# Antibody Fv variants against a HicB family antitoxin

The target was a type II toxin-antitoxin system HicB family antitoxin from Anaeromusa, possibly a single domain of it.

Target sequence: MERDVYVYPAVFEKDASGHYGVFFPDLPGCIAIGHNLQDAHKLAKEALGSHLFSMSEDNDEIPEASAVDAIQEENPGEIIGLVEISLLAVQAKLDTRSVKKTLTVPYYLNKLAEKKKINFSRVLQEALKQRLGLL

Starting Fv, with heavy (HC) and light (LC) chains each numbered sequentially: VH: QVQLQQPGAELVKPGASVRLSCKASGYDFTRFYMYWVRQRPGQGLQSIGGIRISRGKANFNERFKTKATLTVDKSSSIAYLQLNSLTSEDSAVYYCTRGELKMPSGYFHYWGQGTLVTVSA VL: DIQMTQTTSSLSASLGDRVTISCRASQDVKKVLNWYQQKPDGTVKLLIYYRLFLHSGVSSRFSGSGSGTDYSLTIKNLEQEDIATYFCQQAGTKPATFGGGTKLEIK

This is the structural model for those sequences.
């Protein structure tokens, strides 16, 4: 059973060059480095998504997140941040396959949309993404 | 000043074992990983594995799983690489190395001087 | 394991030249690509980490680029001290692996 939302503690450290390194103690090899804290957080979120997607594709068990205070105890003085990712959102970005759906539309809406040359597939995709929280 | 001190050379006979040391100073030894890299004569660098000092947990490159053992002495701040059943193919320079950050990554900011292991009959 | 390939094993160039050393991974290494310099005496130093970032104290004559499977190290205005072997290394997938190295000589 696969859940959608994952939250992991991450350790943020400033290096001697002034850049920030980020790693996830529960996810060995999931790391990022950024120019500053904001950049490092953005890249850490991307790294977390990619890491969990890879584990999911390989049918690896996704480990439970450790308690923040346990992480802090092993990393005194470092910034501990929580990073959240939607695995479904990551999977949706990476899966570009299309399927056909047959739908009905009220006659007057169809006539108006055709008159304005609206792309039905694009409108449907945008509406679904918004309702699913993928935007 | 982070320093990683290694003996300069070891001469060993085929079939024997050797334990290489890496004495760390200038930082909190238990807060980091230590990694090992070898370089055979005229060849490139080859990662052997690493050890999480706080837990004593080692991970190895597949080719070294039966050849190498990684251990630590936390009280003395020494990391050890043991090599078993030595052959001439094991003649190489062996480096210990550590990253600047505490992260468990293969970023190698600090390098020991290397220990030259020569396996000779 | 991810195979890292540096197809050029040896490179000769003149002082002041710009050179580019290439490195290819057998699969996407997620930008976790580092460059090391090994001097003739065996001393190893980190030059660039995470494909782009100069390590503290490294000359801005060095720069890195690339993504996915293809990466490069560029050295401009070559100096005598740049005589060394240059290794790429990925750490995006365990175990970390190195390229075979590119030996740079000044003629």
């Amino acid at each position: 059973m696969e859940r959608d939302v994952y939250v992991y503690p991450a350790v943020f450290e400033k290096d001697a060059s002034g850049h920030y390194g980020v790693f996830f103690p529960d996810l060995p090899g999931c790391i990022a480095i950024g120019h500053n804290l904001q950049d490092a957080h953005k890249l850490a979120k991307e790294a977390l998504g990619s890491h969990l997607f890879s584990m999911s594709e390989d049918n690896d068990e996704i480990p439970e997140a450790s308690a923040v205070d346990a992480i802090q105890e092993e990393n005194p003085g470092e910034i501990i941040g929580l990073v959240e990712i939607s695995l479904l959102a990551v999977q949706a970005k990476l899966d570009t396959r299309s399927v056909k759906k047959t739908l009905t539309v009220p006659y007057y809406l169809n006539k108006l949309a055709e008159k304005k040359k609206i792309n039905f597939s694009r409108v449907l995709q945008e509406a679904l993404k918004q309702r699913l929280g993928l935007l | 000043q982070v320093q990683l001190q290694q003996p300069g050379a070891e001469l060993v006979k085929p079939g024997a074992s050797v334990r290489l040391s890496c004495k760390a100073s200038g930082y909190d030894f238990t807060r980091f990983y230590m990694y090992w890299v070898r370089q055979r004569p005229g060849q490139g660098l080859q990662s052997i594995g690493g050890i999480r000092i706080s837990r004593g947990k080692a991970n190895f490159n597949e080719r070294f799983k039966t050849k190498a053992t990684l251990t630590v002495d936390k009280s003395s701040s020494i990391a050890y690489l043991q090599l078993n059943s030595l052959t001439s193919e094991d003649s190489a320079v062996y480096y210990c190395t550590r990253g600047e950050l505490k992260m468990p990554s293969g970023y190698f900011h600090y390098w020991g001087q290397g220990t030259l292991v020569t396996v000779s009959a | 394991d991810i195979q890292m390939t540096q197809t050029t094993s040896s490179l000769s160039a003149s002082l002041g030249d710009r050179v580019t050393i290439s490195c290819r991974a057998s699969q996407d290494v997620k930008k976790v690509l580092n460059w090391y310099q090994q001097k003739p005496d065996g001393t190893v130093k980190l030059l660039i980490y995470y494909r782009l970032f100069l390590h503290s104290g490294v000359s801005s004559r060095f720069s890195g680029s690339g993504s996915g499977t293809d990466y490069s190290l560029t050295i401009k205005n070559l100096e005598q001290e740049d005589i060394a072997t240059y290794f790429c290394q990925q750490a995006g997938t365990k175990p970390a692996t190195f390229g075979g190295g590119t030996k740079l000589e000044i003629k």

All structures and effects described here were predicted, and none rests on a binding measurement.

## 1. HC E100R

HC E100, in CDR-H3, lay against target D15 and A16 and hydrogen-bonded to the A16 backbone. For predicted binding, the substitution E100R was very harmful, and the starting Fv remained the working design.

The variant could not be placed reliably on the target. Arginine might have been expected to suit the acidic D15, but its longer side chain may have fitted poorly, and it could not accept a hydrogen bond as glutamate can.

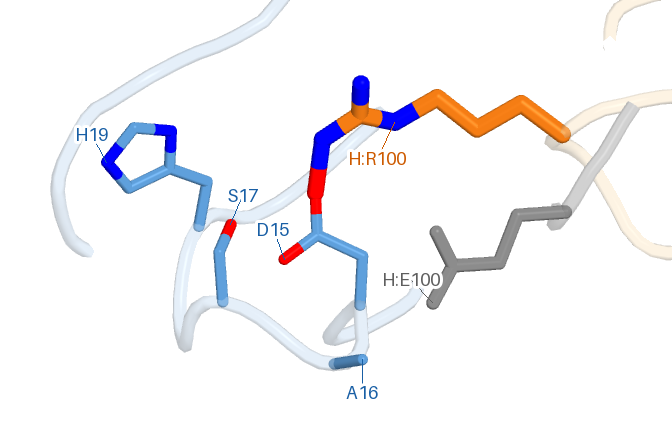
HC E100R is shown near target D15, A16, S17 and H19, with the old side chain gray, the new one orange and the target residues blue. Each close-up shows one of several predicted models, with close polar atoms joined by dashes; the text goes by what most predictions agree on, which may be fewer bonds.

## 2. LC F53Y

The ring of LC F53, in CDR-L2, rested on target H19, I33, G34 and H35. Built from the working design, the F53Y variant was predicted to be much the weaker binder and was discarded.

Its binding mode was uncertain. Tyrosine adds only a hydroxyl, so the site may have lacked either room or a hydrogen-bonding partner for a polar group at the ring's tip.

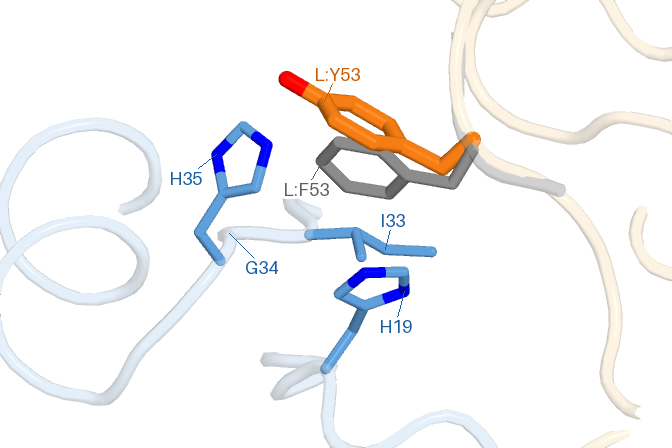
LC F53Y, overlaid on the earlier design's pose, is shown with target H19, I33, G34 and H35.

## 3. LC Y49L

The framework residue LC Y49 hydrogen-bonded to target D15 and H19 and leaned against target I33. The Y49L variant was modelled as binding less tightly than the working design and was not kept.

No dependable pose emerged. Leucine is hydrophobic enough for I33, but it is shorter and has no hydroxyl, so losing the hydrogen bonds was the likely cost.

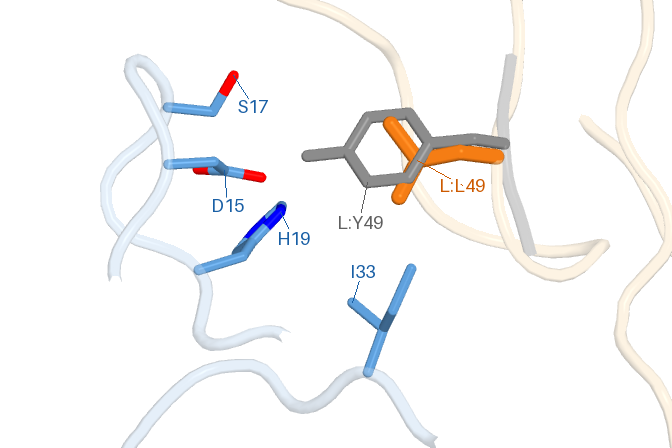
LC Y49L is shown with target D15, S17, H19 and I33.

## 4. HC S54G

HC S54, in CDR-H2, made no persistent contact with the target. In the predictions, S54G appeared to hurt binding severely, and the working design stood.

The complex was poorly defined, and no lost contact explained this. Glycine may have loosened the loop from which HC R52 and R55 formed salt bridges with target E74.

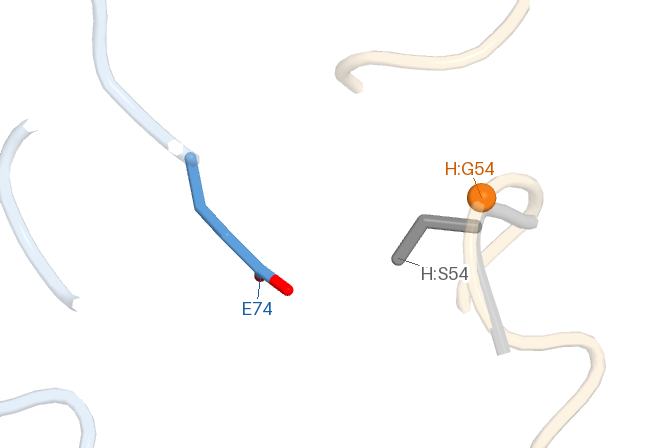
HC S54G, overlaid on the earlier design's pose, is shown near target E74.

## 5. HC S54R, HC E100R and LC H55Q

This variant combined HC S54R, at a position without steady contact, HC E100R, beside target D15 and A16, and LC H55Q, where a CDR-L2 histidine grazed target S17. Computed binding moved sharply downward from the working design, and the set was dropped.

Again the binding mode was unresolved. E100R had been very damaging alone and could have accounted for the decline, so little could be learned about the other two substitutions.

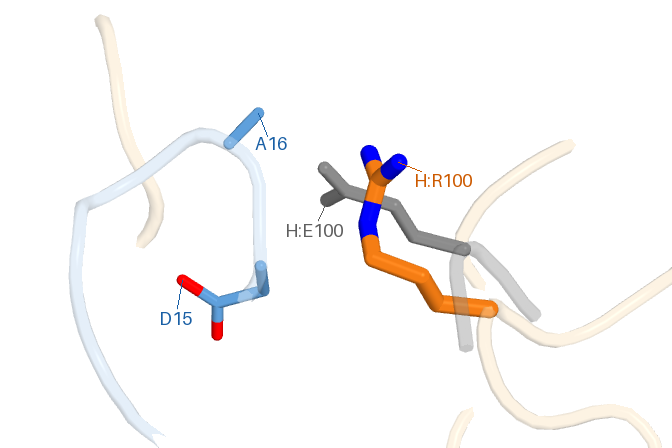
HC E100R, overlaid on the earlier design's pose, is shown with target D15 and A16.

## 6. HC R52G, HC R55V and LC Y50D

HC R52G and R55V replaced the CDR-H2 arginines paired with target E74, while LC Y50D replaced a CDR-L2 ring lying over target A32 and I33. The variant's predicted affinity was far lower than that of the working design, which was retained.

No trustworthy complex was obtained. The substitutions removed the positive charges facing E74 and put a carboxylate at a hydrophobic stretch of strand. Either change could have been costly, and their effects were not separated.

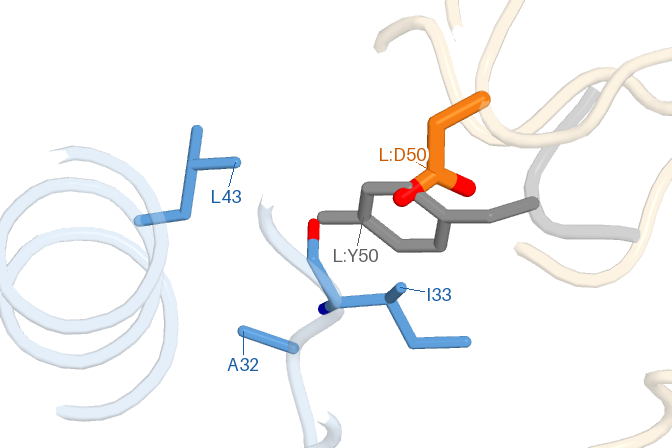
LC Y50D is shown with target A32, I33 and L43.

## 7. LC Y49R

LC Y49R altered the tyrosine that bonded to target D15 and H19 and touched target I33. The substitution was highly detrimental to predicted binding and was not adopted.

The variant had no well-defined pose. Arginine could in principle pair with D15, but it would bring a flexible, charged group near I33. Together with Y49L, this suggested that the site favored a rigid ring and a hydroxyl in combination.

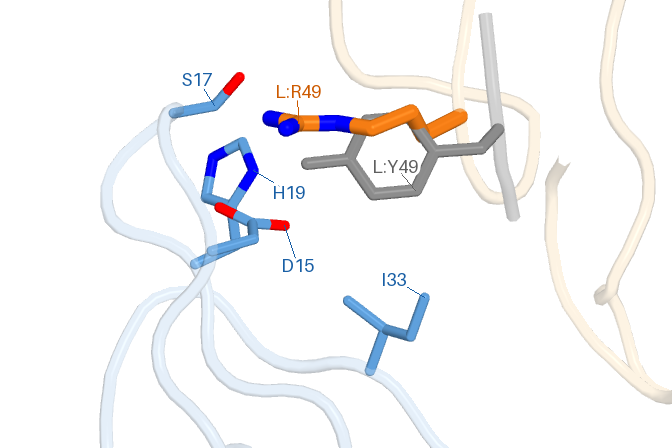
LC Y49R, overlaid on the earlier design's pose, is shown with target D15, S17, H19 and I33.

## 8. LC V32H

LC V32, in CDR-L1, made a hydrophobic contact with target I31. The V32H variant was expected to be a far weaker binder than the working design and was set aside.

Its placement on the target was unreliable. Histidine is larger and more polar than valine and probably matched the aliphatic I31 poorly.

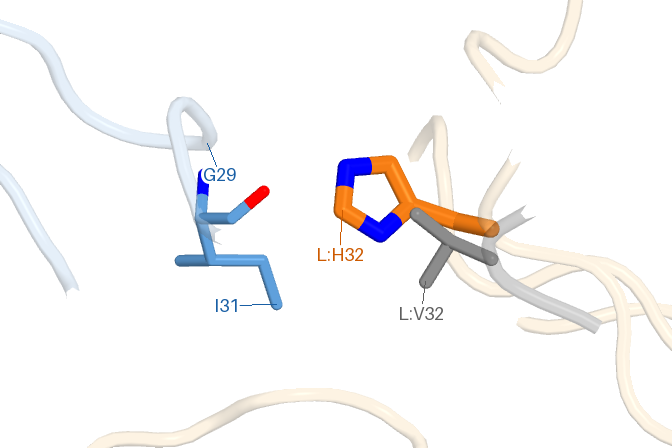
LC V32H is shown with target G29 and I31.

## 9. HC E100L, HC L101F and HC Y107F

Three CDR-H3 substitutions came together: HC E100L beside target D15 and A16, L101F against target E13 and D15, and Y107F against target I31 and I33. The variant was predicted to bind more tightly than the working design and took its place.

HC L100 only brushed D15, and the bond to A16 was gone. HC F101 kept the leucine's contacts and also reached target G21, F23 and I33, while HC F107 preserved the tyrosine's contacts. Elsewhere, HC R31 gained a salt bridge to target E78, and HC M103 lost contact with target I31.

Broader coverage of the target's hydrophobic strands by F101 was a plausible cause, although no substitution was isolated. The A16 bond was dispensable in this setting, so the earlier E100R result probably owed more to arginine's size or charge.

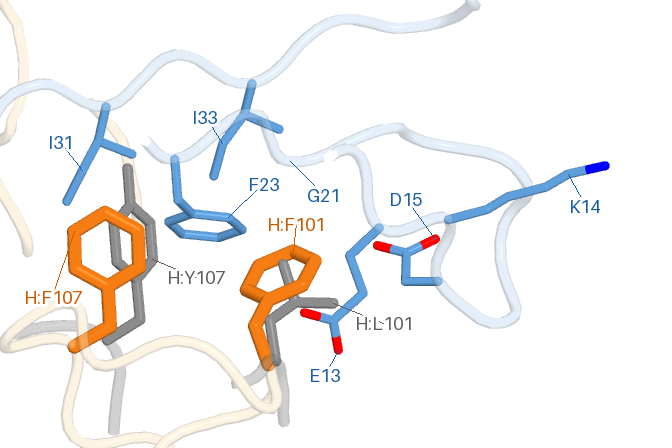
HC L101F and Y107F are shown with target E13, K14, D15, G21, F23, I31 and I33.

## 10. HC R55S, LC K30R and LC G92R

HC R55S replaced an arginine paired with target E74. It came with LC K30R in CDR-L1, where lysine now touched target S50, and LC G92R in CDR-L3, where glycine skimmed target G29. Together they seemed to matter little for predicted binding, and none was carried forward.

HC S55 made no lasting contact, LC R30 hydrogen-bonded to target S54, and LC R92 remained marginal to G29. The R55 salt bridge may have been expendable while HC R52 was present, or the new hydrogen bond may have offset its loss.

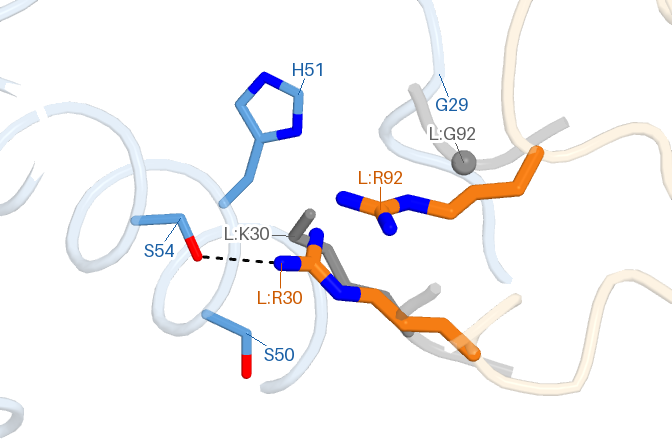
LC K30R and G92R are shown with target G29, S50, H51 and S54.

## 11. HC R52I, LC Y50W and LC G92P

HC R52 engaged target E74 through a salt bridge and a hydrogen bond to its backbone, LC Y50 covered target A32 and I33, and LC G92 lay lightly by target G29. With HC R52I, LC Y50W and LC G92P, modelled binding fell steeply, and the working design was kept.

HC I52 no longer held the target, whereas LC W50 and P92 reproduced the earlier contacts. Losing the hold on E74 was the most visible explanation, but the bulk of tryptophan or the rigidity of proline could also have contributed.

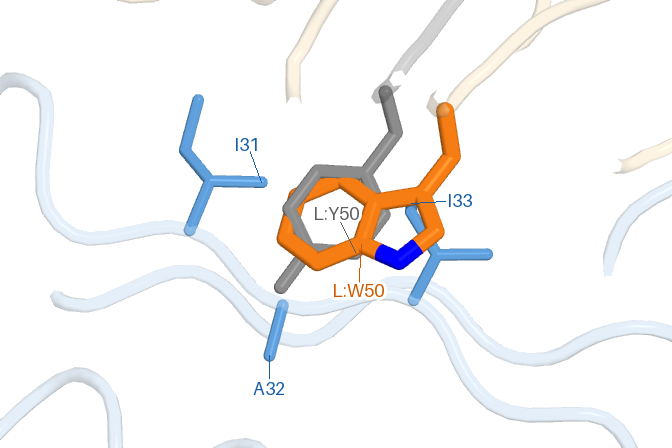
LC Y50W is shown with target I31, A32 and I33.

## 12. HC S105Y

HC S105, in CDR-H3, made only glancing contact with target F23 and I31. The predicted affinity of the S105Y variant was higher, and it became the working design.

The tyrosine settled against target F23, G29 and I31 and hydrogen-bonded to the G29 backbone. As the only substitution, it could be credited with the gain. Its ring probably covered hydrophobic surface that serine had left open, while the adjoining loop supplied a polar partner.

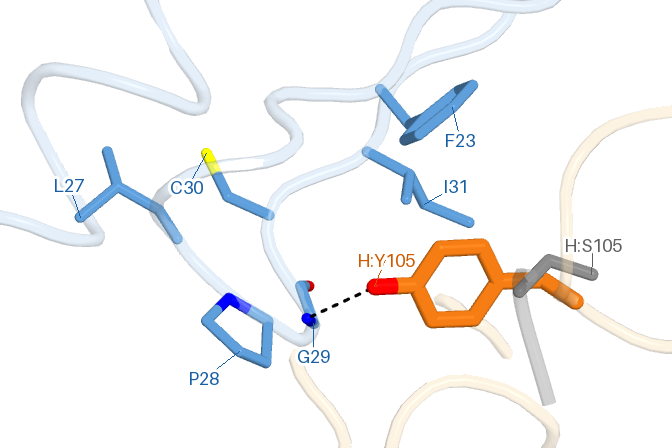
HC S105Y is shown with target F23, L27, P28, G29, C30 and I31.

## 13. HC S54R, HC H109G and LC R51A

HC S54R in CDR-H2, HC H109G in CDR-H3 and LC R51A in CDR-L2 all replaced residues without stable target contacts. For predicted binding the combination was beneficial, and all three entered the working design.

HC R54 formed a salt bridge with target E73, hydrogen-bonded to its backbone and lay against target P76. HC G109 and LC A51 made no steady contacts, while HC M103 picked up target V22. Another positive charge at the acidic helix was the likeliest source of the gain, though indirect effects of the other substitutions could not be excluded. This also supported E100R as the liability in variant 5.

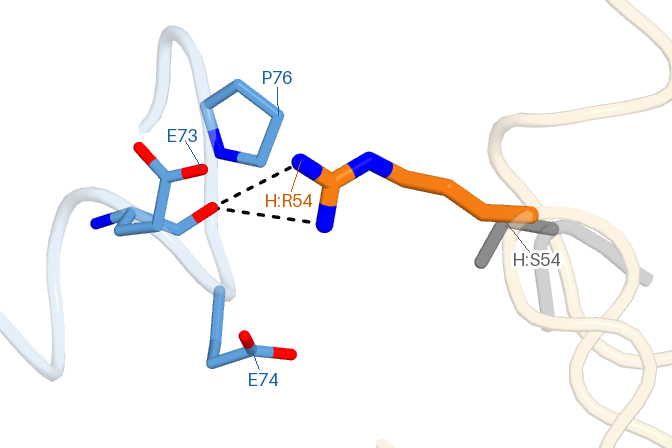
HC S54R is shown with target E73, E74 and P76.

## 14. HC R52K, HC K102P and LC T93K

HC R52K changed the arginine bound to the side chain and backbone of target E74. HC K102P replaced a CDR-H3 lysine that formed salt bridges with target E13 and E78 and bonded to E13 through its own backbone. LC T93K altered a CDR-L3 residue with no regular contact. The variant was predicted to bind about as tightly as the working design and did not replace it.

HC K52 retained the interactions with E74, HC P102 merely rested against E13, and LC K93 stayed unengaged. HC R54 gained a bond to the target E74 backbone and HC F101 reached target Y20, while HC R31 lost one to the target P76 backbone. The gains may have balanced the losses, or the K102 salt bridges may have contributed little.

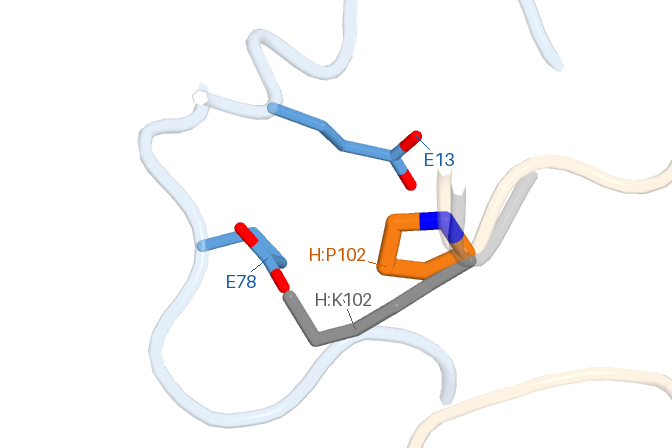
HC K102P is shown with target E13 and E78.

## The resulting design

Variant 13 was the best design overall, carrying HC S54R, E100L, L101F, S105Y, Y107F and H109G, with LC R51A. It was predicted to bind far better than the starting Fv, and its interface was modelled with confidence.

Final sequence: VH: QVQLQQPGAELVKPGASVRLSCKASGYDFTRFYMYWVRQRPGQGLQSIGGIRIRRGKANFNERFKTKATLTVDKSSSIAYLQLNSLTSEDSAVYYCTRGLFKMPYGFFGYWGQGTLVTVSA VL: DIQMTQTTSSLSASLGDRVTISCRASQDVKKVLNWYQQKPDGTVKLLIYYALFLHSGVSSRFSGSGSGTDYSLTIKNLEQEDIATYFCQQAGTKPATFGGGTKLEIK

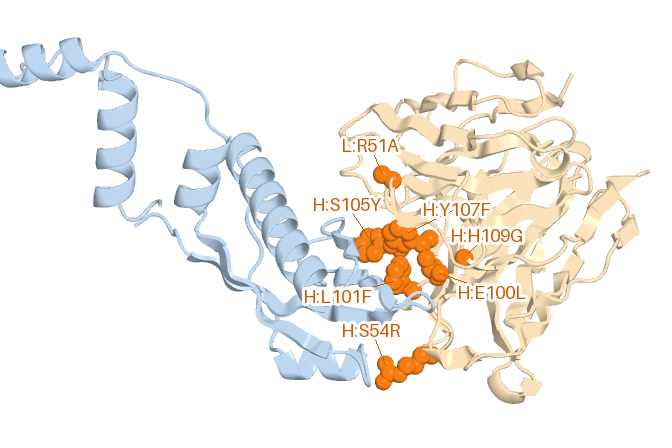
The final complex is shown with the target pale blue, the binder pale orange and the side chains that differ from the start as orange spheres.

## What the target favored in a binder

The predictions favored hydrophobic, largely aromatic coverage of the target strands around G21, F23, I31 and I33. CDR-H3 supplied this through HC F101, M103, P104, Y105 and F107, with the clearest single gain from tyrosine at 105, which also bonded to the target G29 backbone. On the LC, they favored a compact valine at 32, tyrosine at 49 for target D15 and H19, and phenylalanine at 53. An aromatic ring at LC 50 covered target A32 and I33, although that position was never varied alone.

At target E73 and E74, the predictions favored positive side chains: arginine or apparently lysine at HC 52, and arginine at HC 54. HC R31 paired with target E78, while the salt bridges of HC R55 and K102 could be lost in combined variants with little net change.

Positive charge was not favored everywhere, since arginine at HC 100 or LC 49 fared very poorly despite the nearby target D15. The predictions also argued against leucine at LC 49, histidine at LC 32, tyrosine at LC 53, glycine at HC 54 and, less directly, an uncharged residue at HC 52.